User: The feature that stands out at this site is a histidine at the start of a target helix, beside an exposed strand. The target is the Tol-pal system-associated acyl-CoA thioesterase from Pseudomonadota, perhaps one domain of it, and the binder is a nanobody.
Target sequence: MPAHQFPVRVYYEDTDHGGVVYHANYLKFMERARTEFMRSRGVELDQCEAQFDVIFAVTTAHVHFIKPARFNELLTVHTSIKKCAGARIYFEQRISRQHADEPPCELIHADITVASISRHGAVRRIPQQLQQCLTT
Starting nanobody: EVQLVESGGGLVQPGGSLRLSCAASGFTGTLESMAWFRQAPGKEREFVAESVSSVAFIYGASVVGRFTMSRDDSKNTVYLQMNSLRAEDTAVYYCAAHIRDSSGIRYRYWGQGTLVTVSS

In silico complex, binder last:
């Protein structure tokens, strides 16, 4: 399956005084992209919580920073699942930018693991209904 | 006053390992992140690694797979485990922190640095 793509425009609020995106904000861009990835697979996160008492929490994020993003650049967050097993989803995410008349440039490559937990923090297996959406 | 105290630098042979630490103290606001930078002679300061939460770590391209950052929130301390060291890792390693004060203003603070020399 091709990676899911989610566009993000860099605003001043995302950047330091030098116009460079704060490192923590790349994690926010990737979180939005994961939410939209789930939505594109028919998985609405508010309904997961209401119907299954399941939320997804990041347990590890290992991010390879290659180049900075700057104010007003249009980024694409690429999201795919490497593995979905038990109570965990293993995501691969990349962030690229496109300047006019240039090839796309990779900025970020990340391995992100989420765990399926109850709203009170207990580990939950991923419901079969959700697992089928994510793997097909 | 805010203090960032690095330790663990020294002389090591290529292929060796070192573990750096940095403890933050003397702040009244929120410690948002801690990071490692390095500066080799005649070069610009280079980003090495940053901890943006207890589970989220960001690494520069030159150190991915060789360096591992960790943190102990009870001590406001971060560590940098440096493995498979190479001559090009020779630099002064600086701890940095972002601290947000009660007015919402974010400041960056720097430690004094610790020298790492990788030489046979």
């Amino acid at each position: 399956m091709p990676a899911h793509q989610f566009p993000v425009r860099v605003y001043y609020e995302d950047t330091d005084h030098g116009g460079v995106v704060y490192h923590a904000n790349y994690l926010k861009f990737m979180e939005r992209a994961r939410t939209e990835f789930m939505r594109s697979r028919g998985v609405e996160l508010d309904q997961c919580e209401a119907q299954f008492d399941v939320i997804f929490a990041v347990t590890t994020a290992h991010v390879h920073f290659i180049k900075p993003a700057r104010f007003n650049e249009l980024l694409t967050v690429h999201t795919s699942i490497k593995k979905c097993a038990g109570a965990r989803i293993y995501f691969e995410q990349r962030i690229s930018r496109q300047h006019a008349d240039e090839p796309p440039c990779e900025l970020i490559h990340a391995d992100i693991t989420v765990a399926s937990i109850s709203r009170h923090g207990a580990v939950r297996r991923i419901p079969q209904q959700l697992q089928q959406c994510l793997t097909t | 006053e805010v203090q960032l105290v690095e330790s663990g630098g020294g002389l090591v042979q290529p292929g060796g390992s070192l573990r750096l630490s940095c403890a933050a103290s003397g702040f009244t606001g929120t410690l948002e992140s801690m990071a490692w930078f390095r500066q080799a002679p005649g070069k610009e300061r280079e980003f090495v690694a940053e901890s943006v939460s207890s589970v989220a770590f960001i690494y520069g391209a030159s150190v991915v797979g060789r360096f591992t950052m960790s943190r102990d929130d009870s001590k406001n301390t971060v560590y940098l485990q440096m493995n498979s060291l190479r001559a090009e890792d020779t630099a002064v390693y600086y701890c940095a922190a972002h601290i947000r004060d009660s007015s919402g203003i974010r400041y960056r603070y720097w430690g004094q640095g610790t020298l790492v020399t990788v030489s046979s």
How does the nanobody meet that histidine, and how are mutations judged?

Expert: The histidine is the target's His23, numbering each chain sequentially as shown. In the starting model, the nanobody's Glu50 hydrogen-bonds to it, while Phe47, Val52 and Ile58 pack against it. The rest of CDR2 runs along the target strand holding Ala61, Val63 and Phe65, joined by backbone hydrogen bonds. Arg106 in CDR3 touches the target's Tyr22. All of this is computed, not measured: a model predicts each complex, and a mutation's effect is how the predicted interface rates beside that of the template, the best design so far.

User: Step 1 changes two CDR2 residues, Val52 to Arg and Val55 to Pro. What happens?

Expert: The pair ranks far worse, so the template stays. Val52 packs on the target's His23, Ala24 and Leu27; Val55 touches Val58 and Thr59 and shares backbone hydrogen bonds with Ala61. With both replaced, the model finds no placement it trusts. Arginine's charge probably sits badly against Ala24 and Leu27, but the two mutations can't be judged separately.

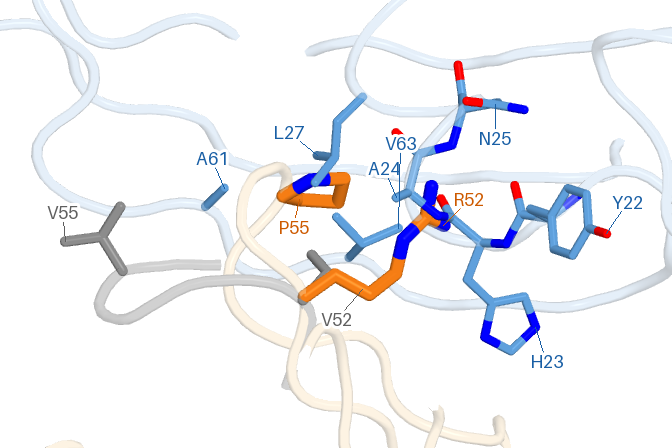
Val52 to Arg and Val55 to Pro, laid onto the earlier design's pose, near the target's His23, Ala24, Leu27 and Ala61; old side chains are gray, new ones orange and target residues blue. Each close-up shows one of several predicted models, with close polar atoms joined by dashes; the text follows the consensus of the predictions, so the two can differ.

User: Step 2 is also a CDR2 pair: Glu50 to His and Tyr59 to Phe.

Expert: This ranks far worse too, and is dropped. Glu50 gives up its hydrogen bond and packing with the target's His23, and Tyr59 its backbone bonds to Val63 and Phe65, because the predicted pose is no longer reliable. Losing glutamate's negative charge beside His23 is a likely factor, though the pair leaves each share unknown.

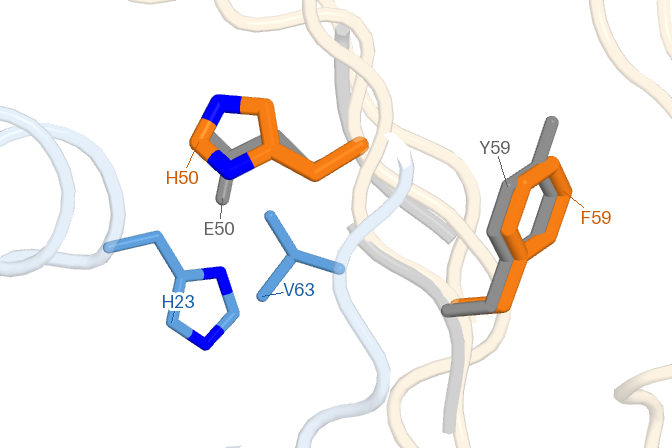
Glu50 to His and Tyr59 to Phe, with the target's His23 and Val63.

User: Step 3 joins Tyr59 to Asp in CDR2 with His98 to Leu in CDR3.

Expert: It ranks better and becomes the new template. Asp59 keeps the backbone hydrogen bonds to the target's Val63 and Phe65. His98 had no steady contact, whereas Leu98 packs on Tyr22. That new greasy contact may help, but the mutations came together, so neither earns the credit alone. One feature looks unhelpful: the nanobody's Arg106 now lies near the target's Lys28, and both are positive.

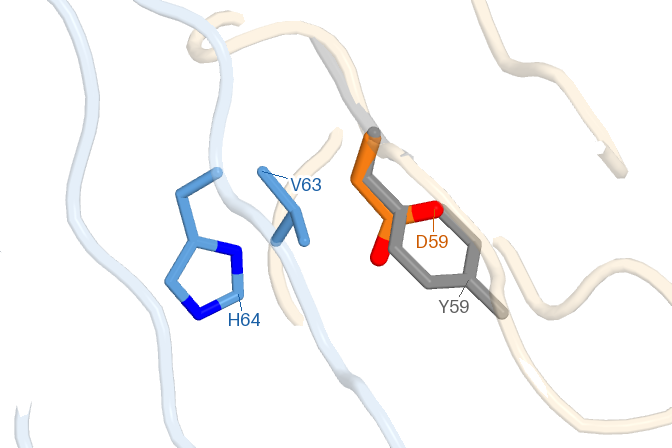
Tyr59 to Asp, with the target's Val63 and His64.

User: Step 4 takes Ile58, in CDR2, to Ala.

Expert: Worse than the template, which is kept. Ile58 packs on the target's His23 and Val63; Ala58 reaches only Val63. The simplest inference is size: alanine is too small to cover both.

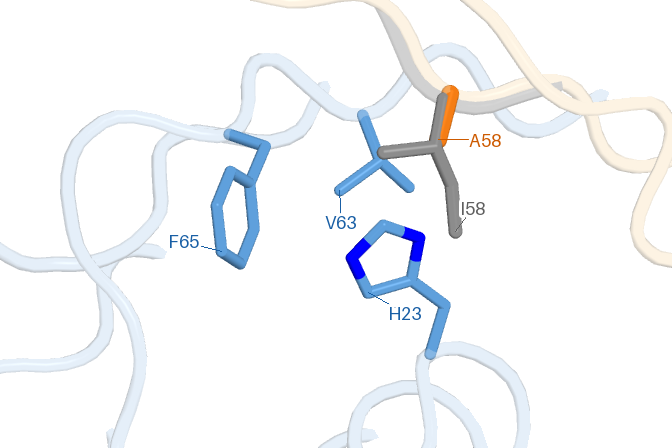
Ile58 to Ala, with the target's His23, Val63 and Phe65.

User: Step 5 goes to CDR3, with Arg108 to Phe.

Expert: That ranks far worse, and the template stands. Arg108 makes only marginal contact with the target's Tyr22, and Phe108 makes none that lasts. The crowding of Arg106 and Lys28 also disappears, which should help if anything. So the contacts don't account for so large a drop; the lost positive charge may matter in some way they don't show.

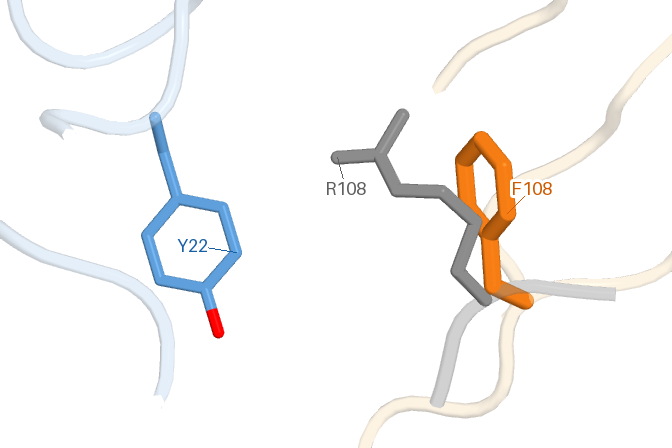
Arg108 to Phe, with the target's Tyr22.

User: Step 6 returns to position 50, this time alone: Glu50 to Leu.

Expert: It ranks far worse and isn't carried forward. Leu50 still packs on the target's His23 and adds Ala24, and neighbouring Ile58 picks up Leu27. What goes missing is the hydrogen bond to His23. This suggests that a polar, charged partner for the histidine is worth more than extra greasy contact.

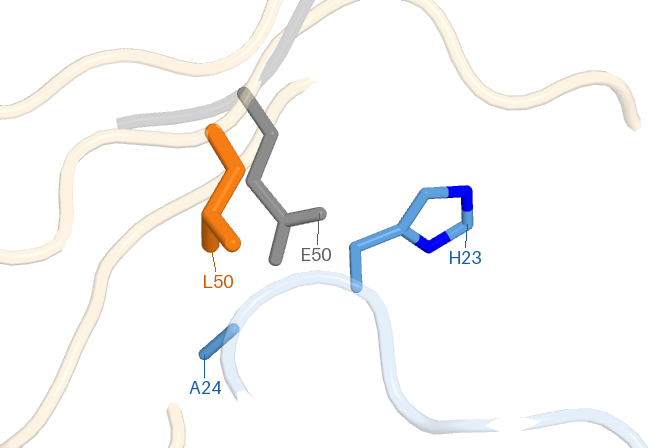
Glu50 to Leu, with the target's His23 and Ala24.

User: Step 7 changes Ala56, in the middle of CDR2, to Phe.

Expert: Again the mutation ranks far worse, leaving the template unchanged. Ala56 lies close to the target's Leu27 and Ala61 with very little real contact. Once Phe is there, the model no longer settles on a dependable pose. The likely reason is bulk: a large ring has little room where the loop runs so near the target.

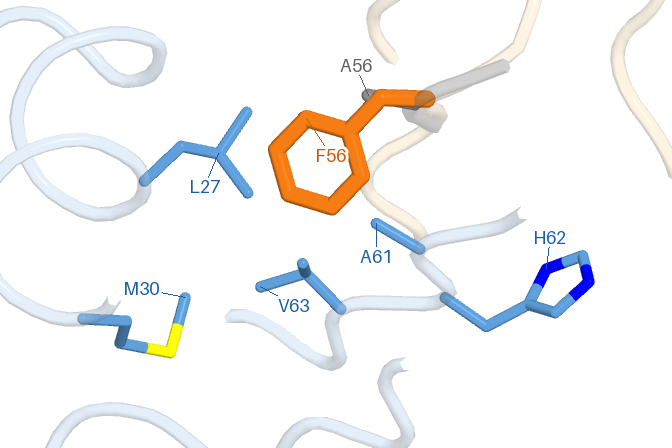
Ala56 to Phe, laid onto the earlier design's pose, with the target's Leu27, Ala61 and Val63.

User: Step 8 pairs two CDR2 neighbours, Ile58 to Met and Asp59 to Val.

Expert: The pair ranks level with the template, so nothing is carried forward. Met58 keeps the target's His23 and Val63 and adds Phe65, while Val59 holds the same backbone hydrogen bonds as Asp59. The gain in contact brings no predicted benefit, and the pairing could hide two effects that cancel.

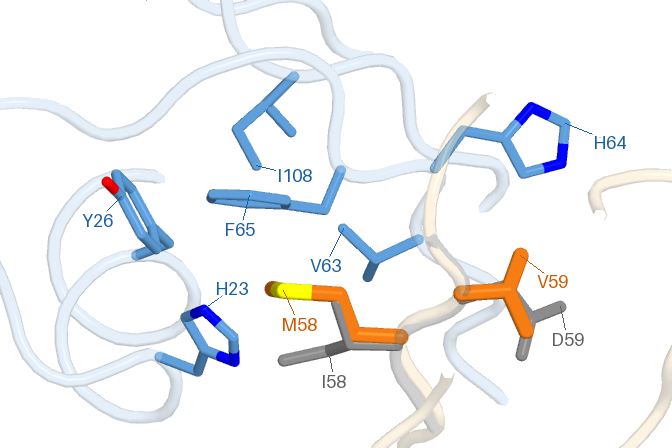
Ile58 to Met and Asp59 to Val, with the target's His23, Val63, His64 and Phe65.

User: Step 9 puts Phe at position 58 in place of Ile.

Expert: This one ranks better, and Phe58 joins the template. Ile58 touches the target's His23 and Val63; Phe58 keeps both and extends to Tyr26 and Leu27. A larger, aromatic side chain seems to fill this greasy patch more fully. Arg106 also moves out of Lys28's vicinity, easing the clash of like charges.

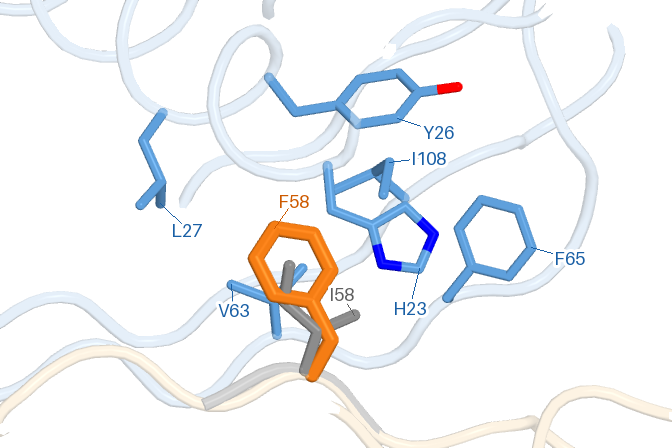
Ile58 to Phe, with the target's His23, Tyr26, Leu27 and Val63.

User: Step 10 combines Phe57 to Ser in CDR2 with Leu98 to Phe in CDR3.

Expert: Together they rank worse, and the template remains. Ser57 retains the backbone hydrogen bonds to the target's Ala61 and Val63, as those don't depend on the side chain. Phe98, however, loses Leu98's packing on Tyr22. That loss is the visible change, but the pair alone can't show which mutation is responsible.

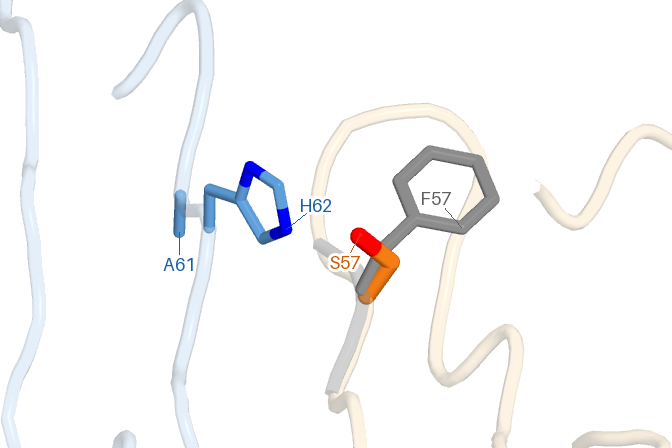
Phe57 to Ser, with the target's Ala61 and His62.

User: Step 11 tests Leu98 to Phe by itself.

Expert: Alone, it also ranks worse and is set aside. Leu98 packs on the target's Tyr22, and Phe98 finds no steady partner. Leucine's smaller size probably suits this spot better. So Phe98 is unfavourable without any help from Ser57, whose own effect in step 10 stays unclear.

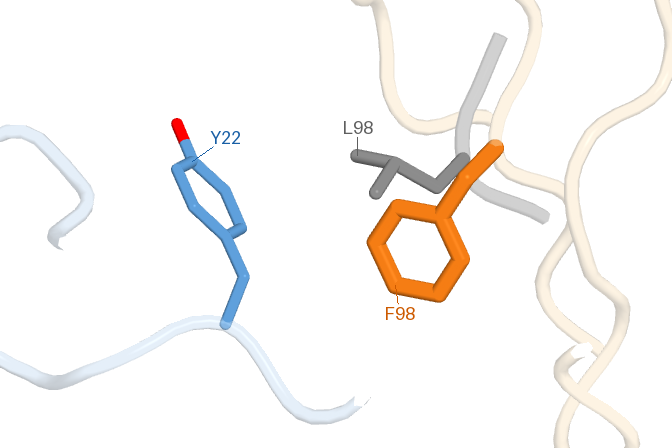
Leu98 to Phe, with the target's Tyr22.

User: Step 12 has Leu98 to Phe once more, now with Phe58 to Met.

Expert: The result ranks worse, so neither is adopted. Met58 holds the target's His23 and Val63 and gains Phe65, but gives up Tyr26 and Leu27; Ala56 picks up Leu27 instead. Phe98 again loses Tyr22. Since Phe98 ranks worse unaided, how much Met58 adds to the drop is uncertain.

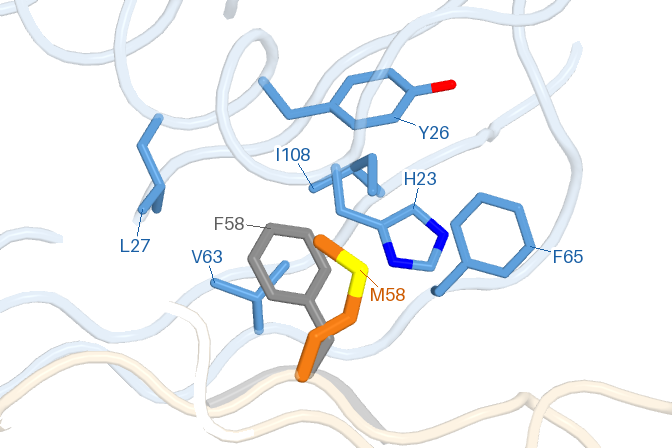
Phe58 to Met, with the target's His23, Tyr26, Leu27, Val63 and Phe65.

User: Step 13 is Phe58 to Tyr, another aromatic residue.

Expert: It ranks far worse, and Phe58 stays. The whole pose shifts. Tyr58 gives up Phe58's packing on the target's His23, Tyr26, Leu27 and Val63, and makes backbone hydrogen bonds to Val63 and Phe65 instead. Nearby, Val55 and Phe57 both lose their backbone bonds to the target's Ala61. Tyrosine differs from phenylalanine by one polar hydroxyl, which may be unwelcome in this greasy patch.

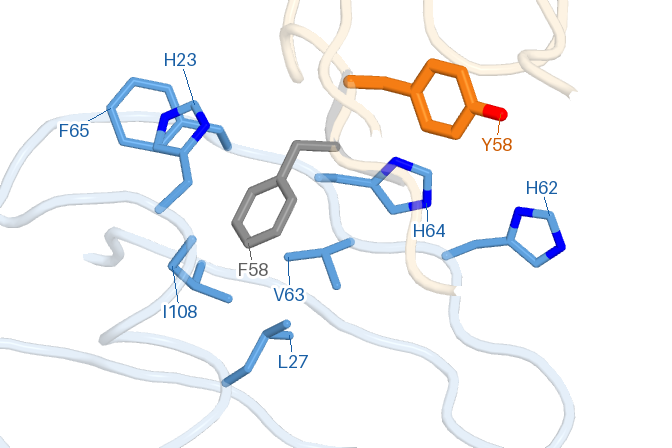
Phe58 to Tyr, with the target's His23, Leu27, Val63 and Phe65.

User: Step 14 replaces Asp59, in CDR2, with Thr.

Expert: The mutation ranks better, and Thr59 enters the template. Its backbone hydrogen bonds to the target's Val63 and Phe65 are those Asp59 made, so they explain nothing. The nanobody's Ala61 does gain packing on the target's Ile66. Perhaps a small, uncharged side chain suits this mostly greasy edge better than a negative charge.

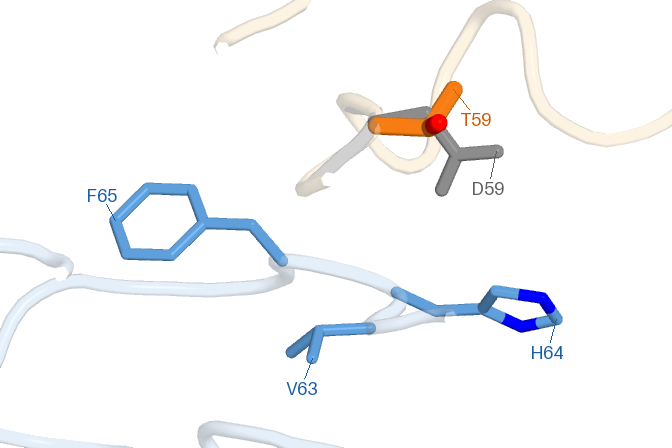
Asp59 to Thr, with the target's Val63, His64 and Phe65.

User: Step 15 is Arg108 to Leu, in CDR3.

Expert: Worse, so Arg108 is retained. As with Phe108, the slight contact with the target's Tyr22 vanishes, which is little to go on. Both replacements remove a positive charge, so that charge may be useful here, but the contacts don't show how.

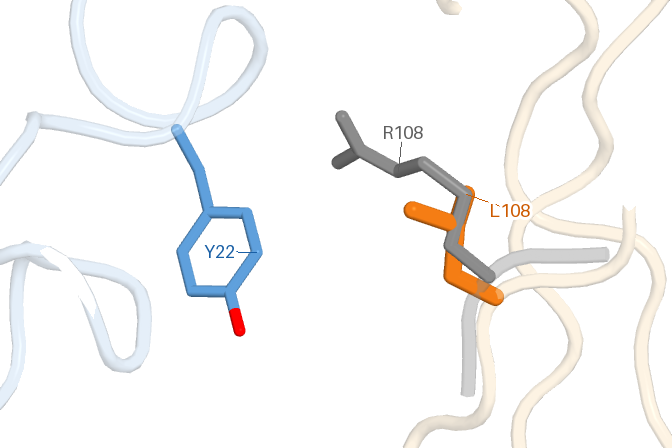
Arg108 to Leu, with the target's Tyr22.

User: Step 16 takes Phe58 back to Ile.

Expert: The reversal ranks worse, and the template keeps Phe58. In this template Phe58 packs on the target's His23, Tyr26, Leu27, Val63 and also Ile108. Ile58 holds His23 and Val63 and adds Phe65, but misses the other three. Lacking a broad aromatic ring, it probably covers less of the patch.

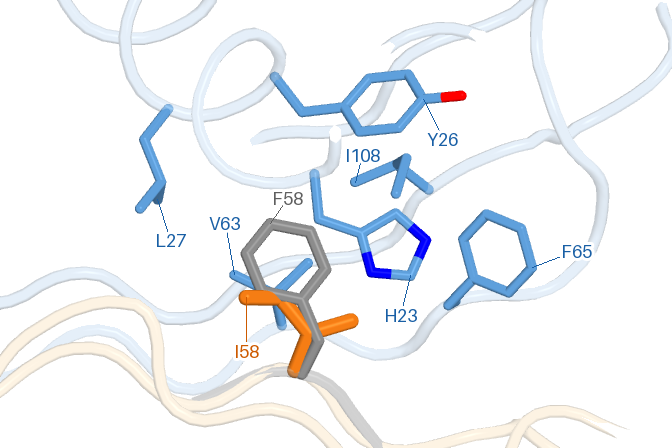
Phe58 to Ile, with the target's His23, Tyr26, Leu27, Val63 and Ile108.

User: Step 17 changes Val55 to Ser and Phe58 to Tyr, both in CDR2.

Expert: They rank far worse together, and the template is unchanged. Ser55 keeps the backbone hydrogen bonds to the target's Ala61 but loses Val55's packing on Thr59. Tyr58 now stays in place: it touches His23, Tyr26, Leu27 and Val63, misses Ile108, and its side chain hydrogen-bonds to the backbone of His23. Even that bond doesn't rescue the design, in keeping with a poor fit for the polar hydroxyl, though Ser55 may share the blame.

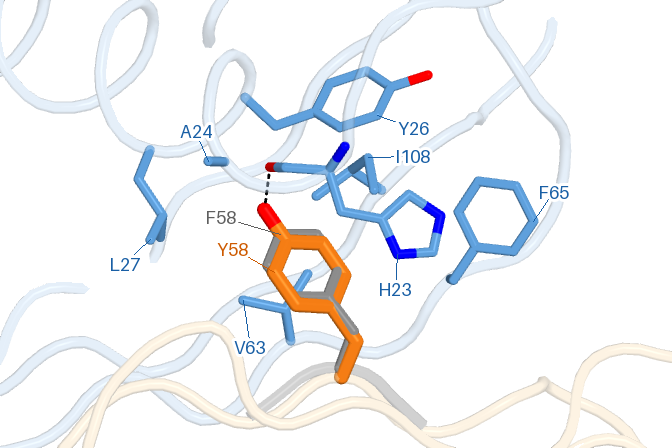
Phe58 to Tyr, with the target's His23, Tyr26, Leu27, Val63 and Ile108.

User: Step 18 makes Val55 to Ser on its own.

Expert: By itself it ranks worse, so Val55 stays. The backbone hydrogen bonds to the target's Ala61 survive, but the packing on Thr59 is gone. Serine is smaller and more polar than valine, which likely explains the lost contact.

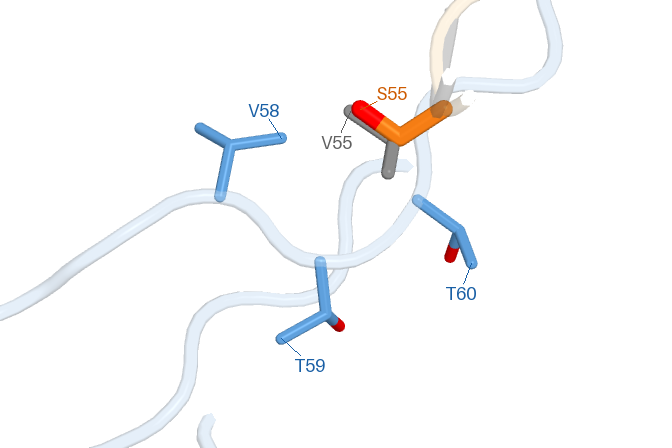
Val55 to Ser, with the target's Val58, Thr59 and Thr60.

User: Which design stands at the end?

Expert: The template from step 14, which differs from the start by Ile58 to Phe, Tyr59 to Thr and His98 to Leu. It ranks far better than the starting design, and its interface is predicted with confidence, though whether it really binds is unknown.
Final nanobody: EVQLVESGGGLVQPGGSLRLSCAASGFTGTLESMAWFRQAPGKEREFVAESVSSVAFFTGASVVGRFTMSRDDSKNTVYLQMNSLRAEDTAVYYCAALIRDSSGIRYRYWGQGTLVTVSS

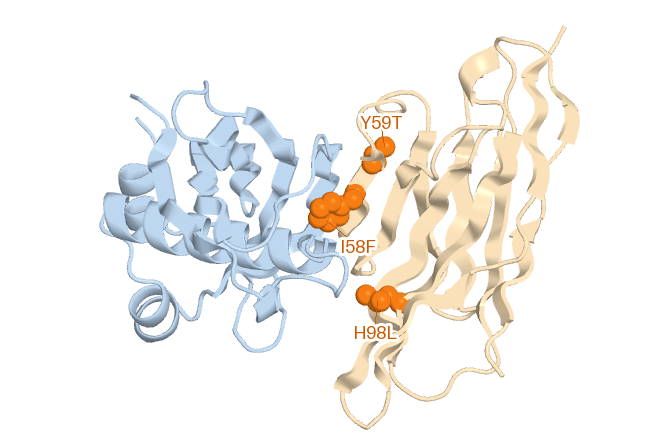
The whole final complex, with the target pale blue, the nanobody pale orange and the side chains that differ from the start shown as orange spheres.

User: So what does this target want from a binder?

Expert: The predictions favor a CDR2 that pairs with the target strand through its backbone and places the right side chains around His23. Position 50 calls for a negatively charged hydrogen-bonding residue: Glu holds His23, and Leu ranks far worse despite packing well. Position 58 wants a large, purely greasy aromatic. Phe covers His23, Tyr26, Leu27, Val63 and Ile108; Ala and Ile fall short, Tyr ranks far worse, and Met never shows an advantage, though it was only tried in pairs.

Position 55 favors a greasy, modest side chain such as Val, and position 56 something small, since Phe there costs the pose. At 59, Thr ranks above Asp, while the backbone bonds persist with either. Val52 packs on His23, Ala24 and Leu27 and is best left greasy, though Arg there was tried only alongside Pro55.

In CDR3, position 98 suits Leu, which reaches Tyr22 where Phe does not. Arg108 is worth keeping, for reasons the contacts leave open. What to avoid, on these predictions, is polarity added to the greasy patch around Leu27, bulk where the loop runs close, and the loss of the charged partner to His23.